Student: The target is bacterial coenzyme F420-0:L-glutamate ligase: MKSISIIGIEGIPEIQPGDDLSKLITEACEKEDIFIENGDILTITQKIVSKSESCLVDLDTINPSNLAKTWAQQWDRDPRLIELVFQKSKRISKMENGVLLTETEHGFYCINAGIDLSNVAGDNMATYLPLDSDKSAFNIRTSIKKTLGVNIAVIITDTWGRPWRVGVTNVAIGISGMSAFQDYRGLNDANGMDLKASIIAVVDELAAASELVMNKLDNIPVALIKGYTYVPYEGSINELIRPPEQDLFR

The starting minibinder is: SEEQMRETLAAMRRNLKKFIPVQRRLLRNIRLKNEAGIARAYAEWLFYSARADRLKARYYRLKYGLQ

This is the structural model for those sequences.
């Protein structure tokens, strides 16, 4: 019987800039008698990665362009937020009917460029995505290898809406220790038929599954996945990014 | 017709190829705080965005037989 287990890692403290995430994760696991083993997968929300890497901005320091002011006024948005979205993006693909859709510097195609606002009253702080989430994942993976002597994969996750469907789900925005996908092209199915078109975004599947134990109510920013078999590989999330020229109907 | 749909898809690809550099240039001017450059790039952005919408509408009219 094939099975996978997914464990939410409780006891991660409020993350501050400069915090060592691998240390905090391994300490939380030790306290709960959770053993990180060879072949395990850690999923980590970008929120704590961004905080630990000081990906923070005070909206009061932003001087919005006239375009940001005009558009924000028309659609009842914060012009500082709109300007920050512009600053964290490399192109604007849609800017109409209240929708601002951009490609981030990372190549991600998402609403608000992945920017998260503080909900603390009187606080004008926003967090933006880690600058290189593959590197963030690599640093955590190698630190855990150094500390615990285990070879794992690490996935940095974020919660996104999806085109053509209601609702949000976790997706991978950075990876280390595994490929972003399982490629079946050039292989045969159980009937000997060629699997010409099957490329599975396994890191997005793992990210989505880990949300089930990380969820918004419990505020659990890390999950450990056991039992999924992958080939060790230094992959990149860029493997999954569709070139903008291929998206005619967005 | 199938030929008209293929021609429309080709036009959509040509428009997108021109639109993407404009999308990027608009943001570059925003980062540079170049208000005159923002205004010029935004005018181009609106032009290619409107053309993209018209081509999409044409494609769907052809696909569903709405002449």
């Amino acid at each position: 019987m094939k099975s996978i287990s997914i464990i939410g890692i409780e006891g991660i403290p409020e993350i501050q800039p400069g915090d060592d995430l691998s240390k905090l994760i391994t300490e939380a696991c030790e306290k709960e008698d959770i053993f990180i083993e060879n072949g395990d997968i850690l999923t980590i929300t970008q929120k704590i990665v961004s905080k630990s890497e000081s990906c923070l901005v005070d909206l009061d320091t932003i001087n919005p362009s006239n375009l940001a002011k005009t558009w924000a006024q028309q659609w009842d948005r914060d012009p500082r937020l709109i300007e920050l979205v512009f600053q964290k993006s490399k192109r604007i693909s849609k800017m109409e009917n209240g929708v601002l859709l951009t490609e981030t510097e990372h190549g991600f195609y998402c609403i608000n460029a992945g920017i998260d606002l503080s909900n603390v009253a009187g606080d004008n702080m926003a967090t933006y995505l880690p600058l290189d989430s593959d590197k963030s994942a690599f640093n955590i993976r190698t630190s855990i290898k150094k500390t615990l002597g285990v070879n794992i994969a690490v996935i940095i996750t974020d919660t996104w809406g999806r085109p053509w469907r209601v609702g949000v789900t976790n997706v991978a925005i950075g990876i280390s220790g595994m490929s972003a996908f399982q490629d079946y092209r050039g292989l045969n199915d159980a009937n000997g038929m060629d699997l010409k078109a099957s490329i599975i975004a396994v890191v997005d599947e793992l990210a989505a599954a880990s949300e089930l134990v990380m969820n918004k109510l419990d505020n659990i920013p890390v999950a450990l996945i056991k039992g999924y078999t992958y080939v060790p590989y230094e992959g990149s999330i860029n493997e999954l990014i569709r070139p903008p020229e291929q998206d005619l109907f967005r | 017709s199938e030929e008209q749909m293929r021609e429309t898809l080709a036009a959509m690809r040509r428009n997108l190829k021109k639109f993407i550099p404009v999308q990027r240039r608009l943001l570059r001017n925003i980062r540079l705080k170049n208000e005159a450059g923002i205004a010029r790039a935004y005018a181009e952005w609106l032009f290619y965005s409107a053309r993209a919408d018209r081509l999409k509408a044409r494609y769907y009219r052809l696909k569903y037989g709405l002449q």

Nothing here has been made or tested; all structures and outcomes are predictions.

The first step changes the binder's Phe19 to Leu and Tyr42 to Asp. What happens?

Tutor: Phe19 grazes target Ser93, and Tyr42 rests on target Leu67. By the model, the variant is less likely to bind, so the starting design remains our baseline. No reliable pose emerges, but a charged aspartate probably suits the greasy leucine poorly.

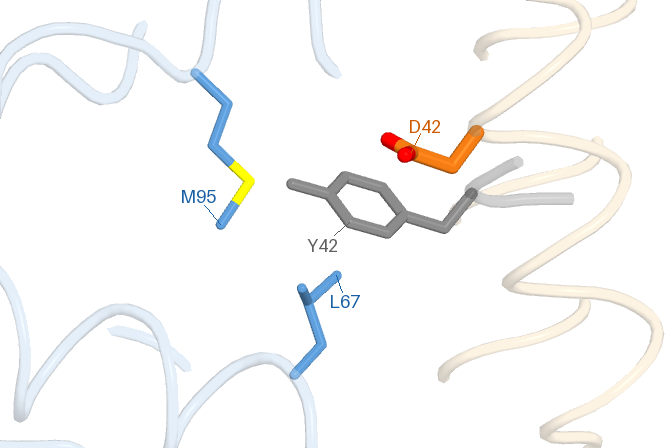
Tyr42 to Asp near target Leu67 and Met95, with the old side chain gray, the new orange and target residues blue. Here and below, any dashes link polar atoms that lie close in one sampled model; a bond that most other predictions lack is treated as absent in the text.

Student: And Arg13 to Met with Gln23 to Thr?

Tutor: Arg13 touches target Leu248, while Gln23 lies along target Arg91, Ile92 and Ser93, hydrogen bonding to Arg91. Predicted binding becomes less likely. The binder's placement is uncertain, though threonine may be too short to replace glutamine.

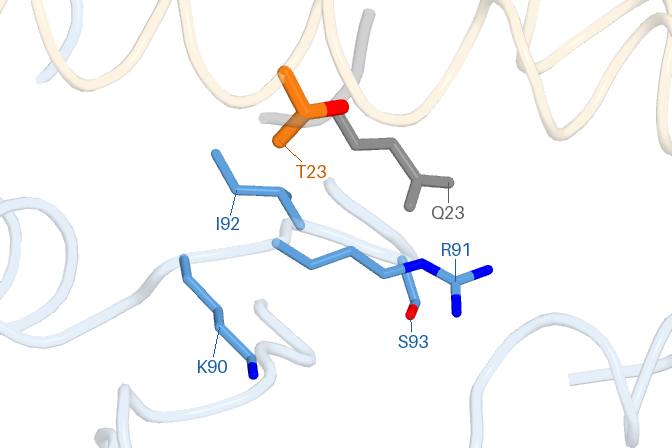
Gln23 to Thr beside target Arg91, Ile92 and Ser93.

Student: What about Arg31 to Lys and Arg61 to Lys?

Tutor: Arg31 hydrogen bonds to the target backbone at Gln87 and Ser89 and forms a salt bridge with Glu105; Arg61 has no lasting contact. This variant is more likely to bind, by the model, and becomes the baseline. Lys31 keeps the bridge and the Ser89 bond and now packs against Gln87, while Lys61 stays free. A slimmer positive group may fit better, but neither mutation is isolated.

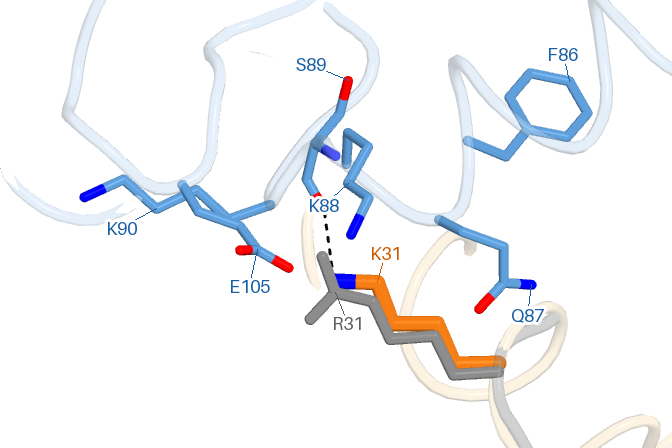
Arg31 to Lys with target Gln87, Ser89 and Glu105.

Student: Leu16 to Phe and Leu27 to Glu?

Tutor: Leu16 meets target Glu245 and Leu248; Leu27 nestles against target Phe86 and Ser89 through Ile92. The model finds binding far less likely and offers no dependable pose. Burying a charge beside Phe86 and Ile92 could be costly, as could the bulkier ring at 16.

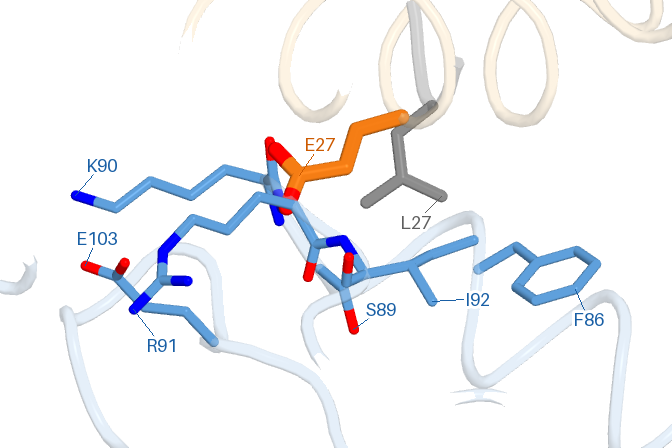
Leu27 to Glu, overlaid on the baseline pose, near target Phe86 and Ile92.

Student: How do Ile20 to Tyr and Ser49 to Tyr fare?

Tutor: Ile20 sits on target Pro244 and Glu245, and Ser49 brushes target Glu96. The predicted chance of binding is about unchanged, and the baseline stays. Tyr20 trades Glu245 for target Arg91, and Tyr49 hydrogen bonds to Glu96. However, binder Leu26 loses its packing and Gln23 its Arg91 bond, so gains may cancel losses.

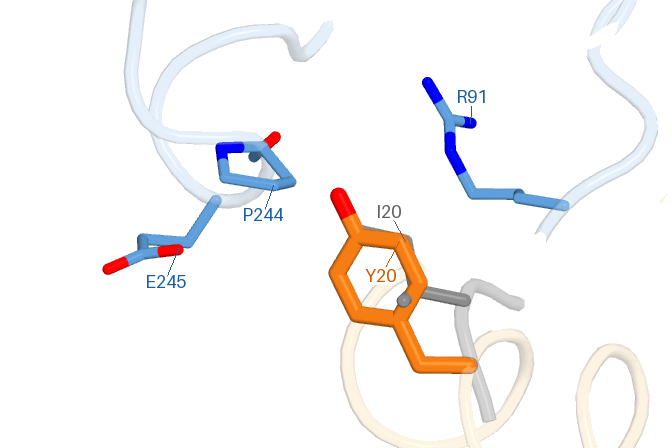
Ile20 to Tyr among target Arg91, Pro244 and Glu245.

Student: And Gln23 to Trp with Ser49 to Arg?

Tutor: Gln23 follows the target strand from Arg91 to Ser93, and Ser49 just reaches target Glu96. Binding is less likely in the model. Trp23 keeps only packing on Arg91. Arg49 bonds to the target backbone at Ser93 and Arg250 but approaches the positive Arg91. Lost strand contact and repulsion may both contribute.

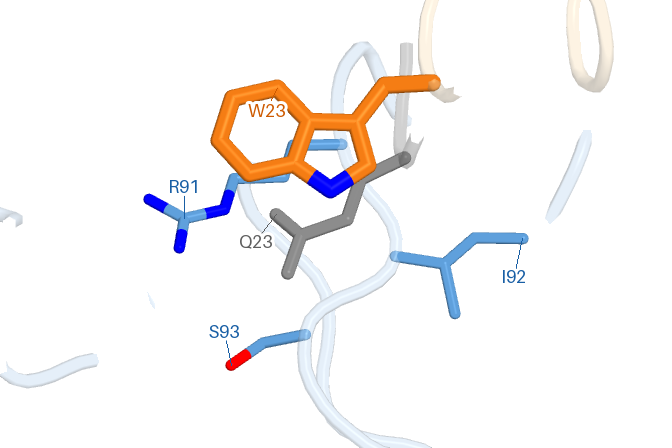
Gln23 to Trp against target Arg91, Ile92 and Ser93.

Student: What of Ile20 to Thr and Trp45 to Tyr?

Tutor: Ile20 covers target Pro244 and Glu245. Trp45 contacts target Ile92, Lys94 and Met95 and bonds to the Ile92 backbone. This step lowers the predicted likelihood of binding. Thr20 shifts to target Arg91, and Tyr45 makes backbone bonds but leaves Lys94 and Met95. Those bonds apparently cannot repay the lost packing.

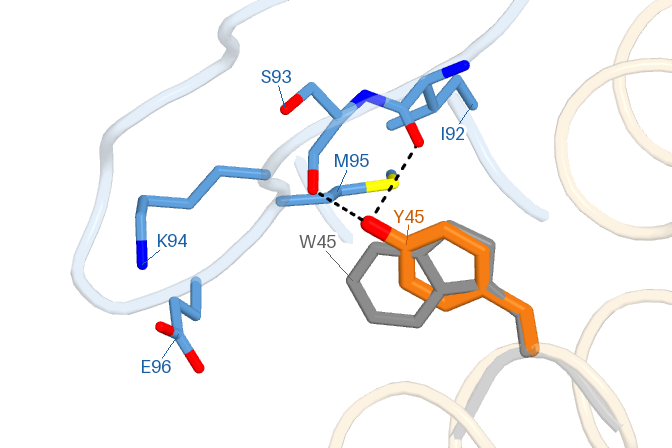
Trp45 to Tyr along target Ile92 through Glu96.

Student: Arg13 to Glu and Phe19 to Met?

Tutor: Arg13 leans on target Leu248, and Phe19 skims target Ser93. The model rates this variant less likely to bind. Glu13 hardly reaches Leu248, Met19 makes no stable contact, and binder Leu26 and Tyr42 leave target Leu67. Arginine's reach or charge may matter, though both its replacements come paired with other mutations.

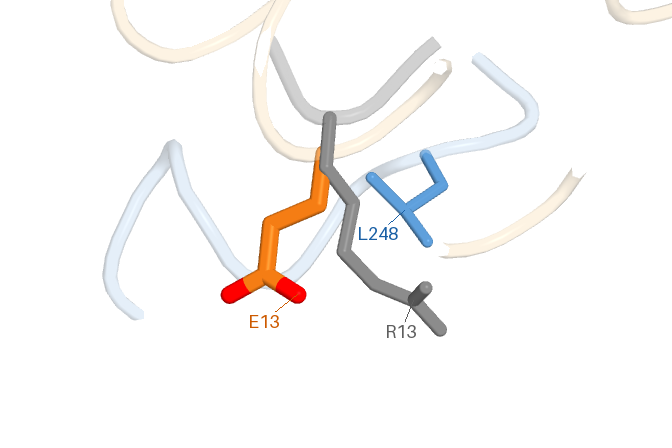
Arg13 to Glu beside target Leu248.

Student: What about Leu27 to Ala and Ile30 to Val?

Tutor: Both old residues touch target Phe86, and Leu27 also spans target Ser89 through Ile92. Binding becomes more likely, by the model, and both mutations enter the baseline. Ala27 touches only Arg91 and Ile92, and Val30 keeps Phe86. The binder's backbone gains hydrogen bonds from position 30 to target Gln87 and from 23 to the Ile92 backbone. Smaller side chains may let the helix settle closer.

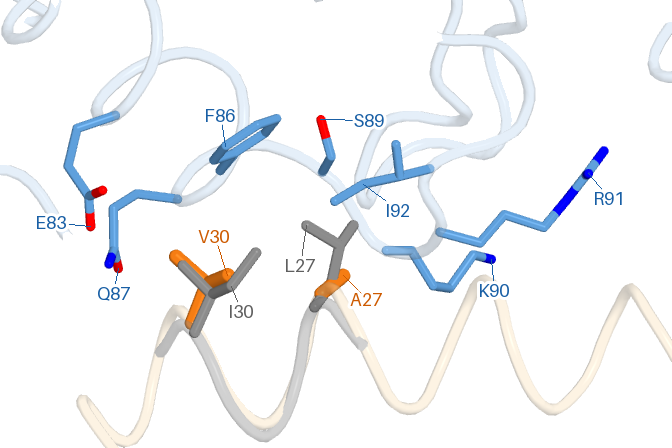
Leu27 to Ala and Ile30 to Val near target Phe86, Gln87 and Ile92.

Student: And Val30 to Ile with Ala43 to Lys?

Tutor: Val30 contacts target Phe86 and Gln87; Ala43 has no regular partner. The result is more likely to bind in the model and becomes the baseline. Ile30 keeps both contacts, Lys43 stays off the interface, and Ala27 picks up target Lys90. These contacts don't clearly explain the gain, but the Gln87 bond evidently doesn't require valine.

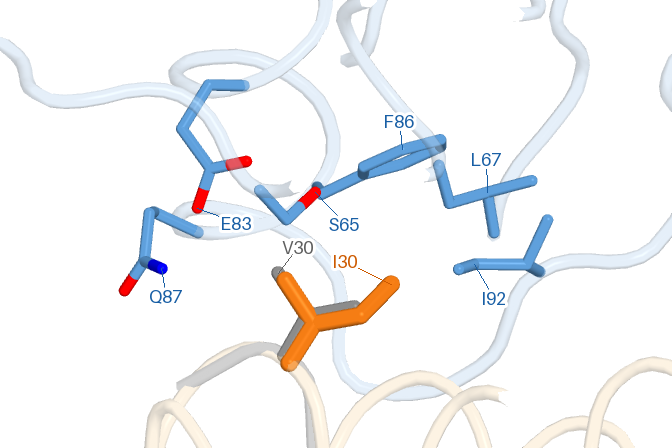
Val30 to Ile beside target Phe86 and Gln87.

Student: Leu26 to Met and Glu35 to Lys?

Tutor: Leu26 touches target Leu67 and Ile92, and Glu35 hydrogen bonds to target Asn66 at both backbone and side chain. By the model, binding is far less likely. Met26 retains only Ile92, Lys35 disengages, and Ile30 loses its Gln87 bond. Lysine cannot accept hydrogen bonds as glutamate does, which may release that target loop.

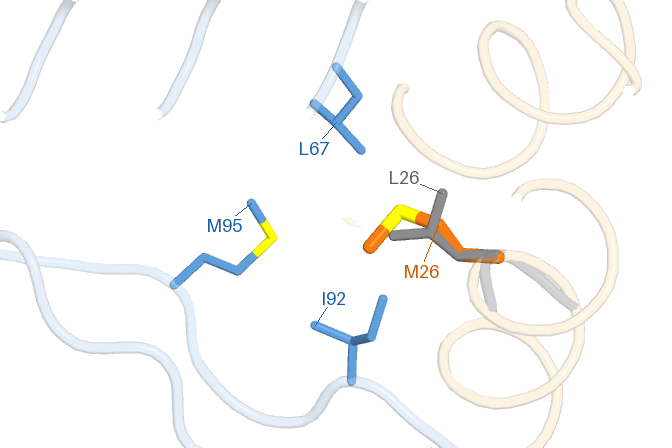
Leu26 to Met among target Leu67, Ile92 and Met95.

Student: How about Leu16 to Tyr and Gln23 to Asn?

Tutor: Leu16 rests on target Glu245 and Leu248, and Gln23 on target Arg91 through Ser93. The predicted chance of binding falls sharply. Tyr16 swaps Glu245 for target Pro244, binder Ile20 also loses Glu245, and Asn23 leaves Ser93. Both new residues add hydrogen bonds, so shape may matter more here than extra bonding.

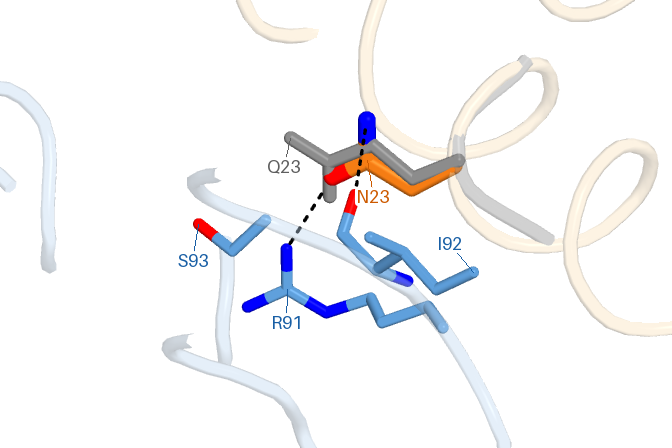
Gln23 to Asn with target Arg91, Ile92 and Ser93.

Student: And Ala27 to Arg with Trp45 to Met?

Tutor: Ala27 touches target Lys90 and Ile92. Trp45 bonds to the Ile92 backbone and covers target Lys94 and Met95. The model makes this variant much less likely to bind. Arg27 reaches target Ser89 and Glu105, but binder Lys31 loses Gln87 and Ser89, and Ile30 loses its backbone bond. Met45 gives up the hydrogen bond and Lys94. Arginine probably displaces its neighbors, while methionine lacks tryptophan's ring NH.

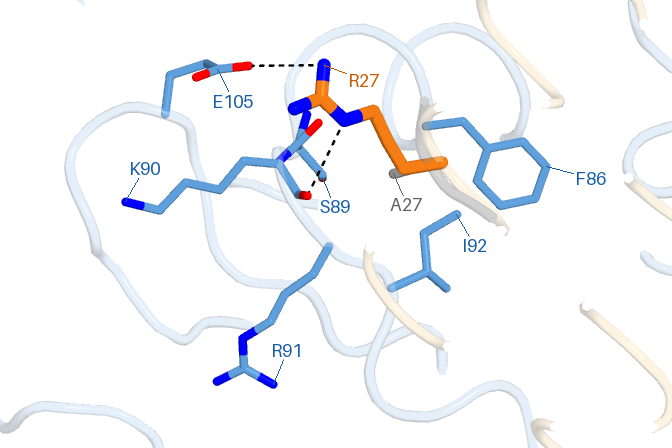
Ala27 to Arg near target Ser89, Lys90, Ile92 and Glu105.

Student: What do Ala27 to Leu and Lys31 to Arg do?

Tutor: Ala27 sits against target Lys90 and Ile92, and Lys31 engages target Gln87, Ser89 and Glu105. Restoring the starting residues makes predicted binding far less likely. Their original contacts return, but the backbone bonds from binder positions 23 and 30 vanish. That fits the idea of bulk holding the helix away, without separating the two mutations.

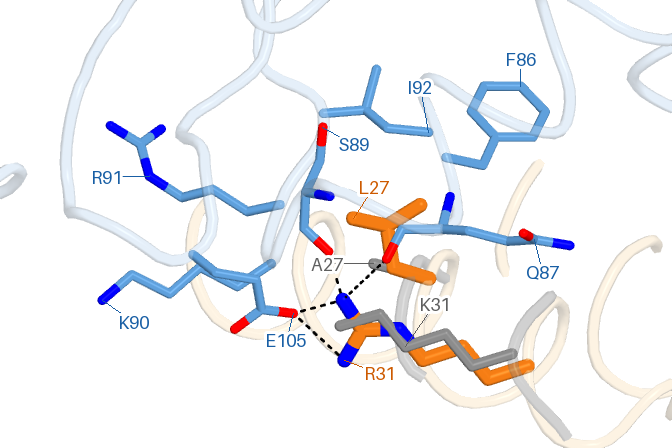
Ala27 to Leu and Lys31 to Arg near target Phe86, Gln87, Ile92 and Glu105.

Student: Phe19 to Leu and Glu35 to Ile?

Tutor: Phe19 lightly touches target Ser93, and Glu35 holds target Asn66. This pair is much less likely to bind, by the model, and cannot be placed reliably. Isoleucine's side chain cannot hydrogen bond to Asn66, a plausible cause, although every step replacing Phe19 also fares worse.

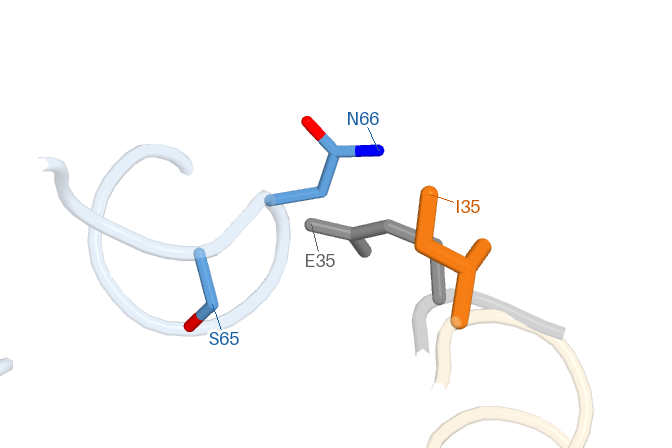
Glu35 to Ile beside target Ser65 and Asn66.

Student: Which design comes out best?

Tutor: The baseline from the tenth step, which the model finds far more likely to bind than the start. It carries Leu27 to Ala, Arg31 to Lys, Ala43 to Lys and Arg61 to Lys: SEEQMRETLAAMRRNLKKFIPVQRRLARNIKLKNEAGIARAYKEWLFYSARADRLKARYYKLKYGLQ

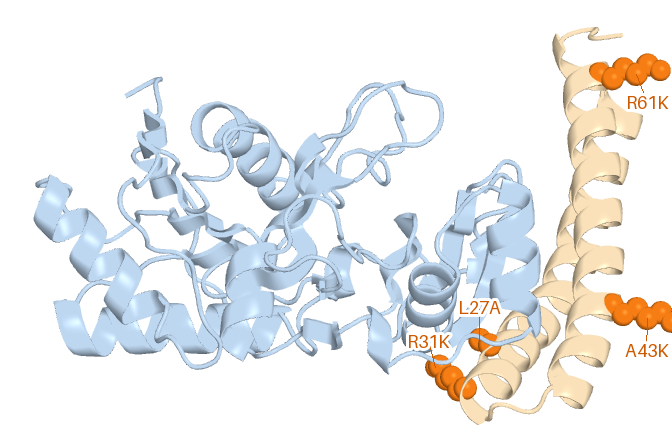
The final complex, with the target pale blue, the binder pale orange and side chains differing from the start as orange spheres.

Student: So what does this target want from a binder?

Tutor: The predictions favor a first helix lying close against target Phe86 through Ser93. On the binder, that means glutamine at 23, a small residue at 27, a branched hydrophobe at 30 and lysine at 31 facing target Glu105. On the second helix, they favor a hydrogen bond acceptor at 35 for target Asn66 and tryptophan at 45 for the strand around Met95.

Nonpolar packing completes the modelled interface: binder Leu26, Ile38 and Tyr42 on target Leu67; binder Leu16 and Ile20 around target Pro244, Glu245 and Leu248; and binder Leu9, Met12, Tyr59 and Tyr60, never varied here, on target Phe249.

Because mutations come in pairs, each preference is an inference. Still, the predictions argue against bulk or charge at 27, aromatic rings at 16, aspartate at 42, and replacing Gln23, Glu35 or Trp45.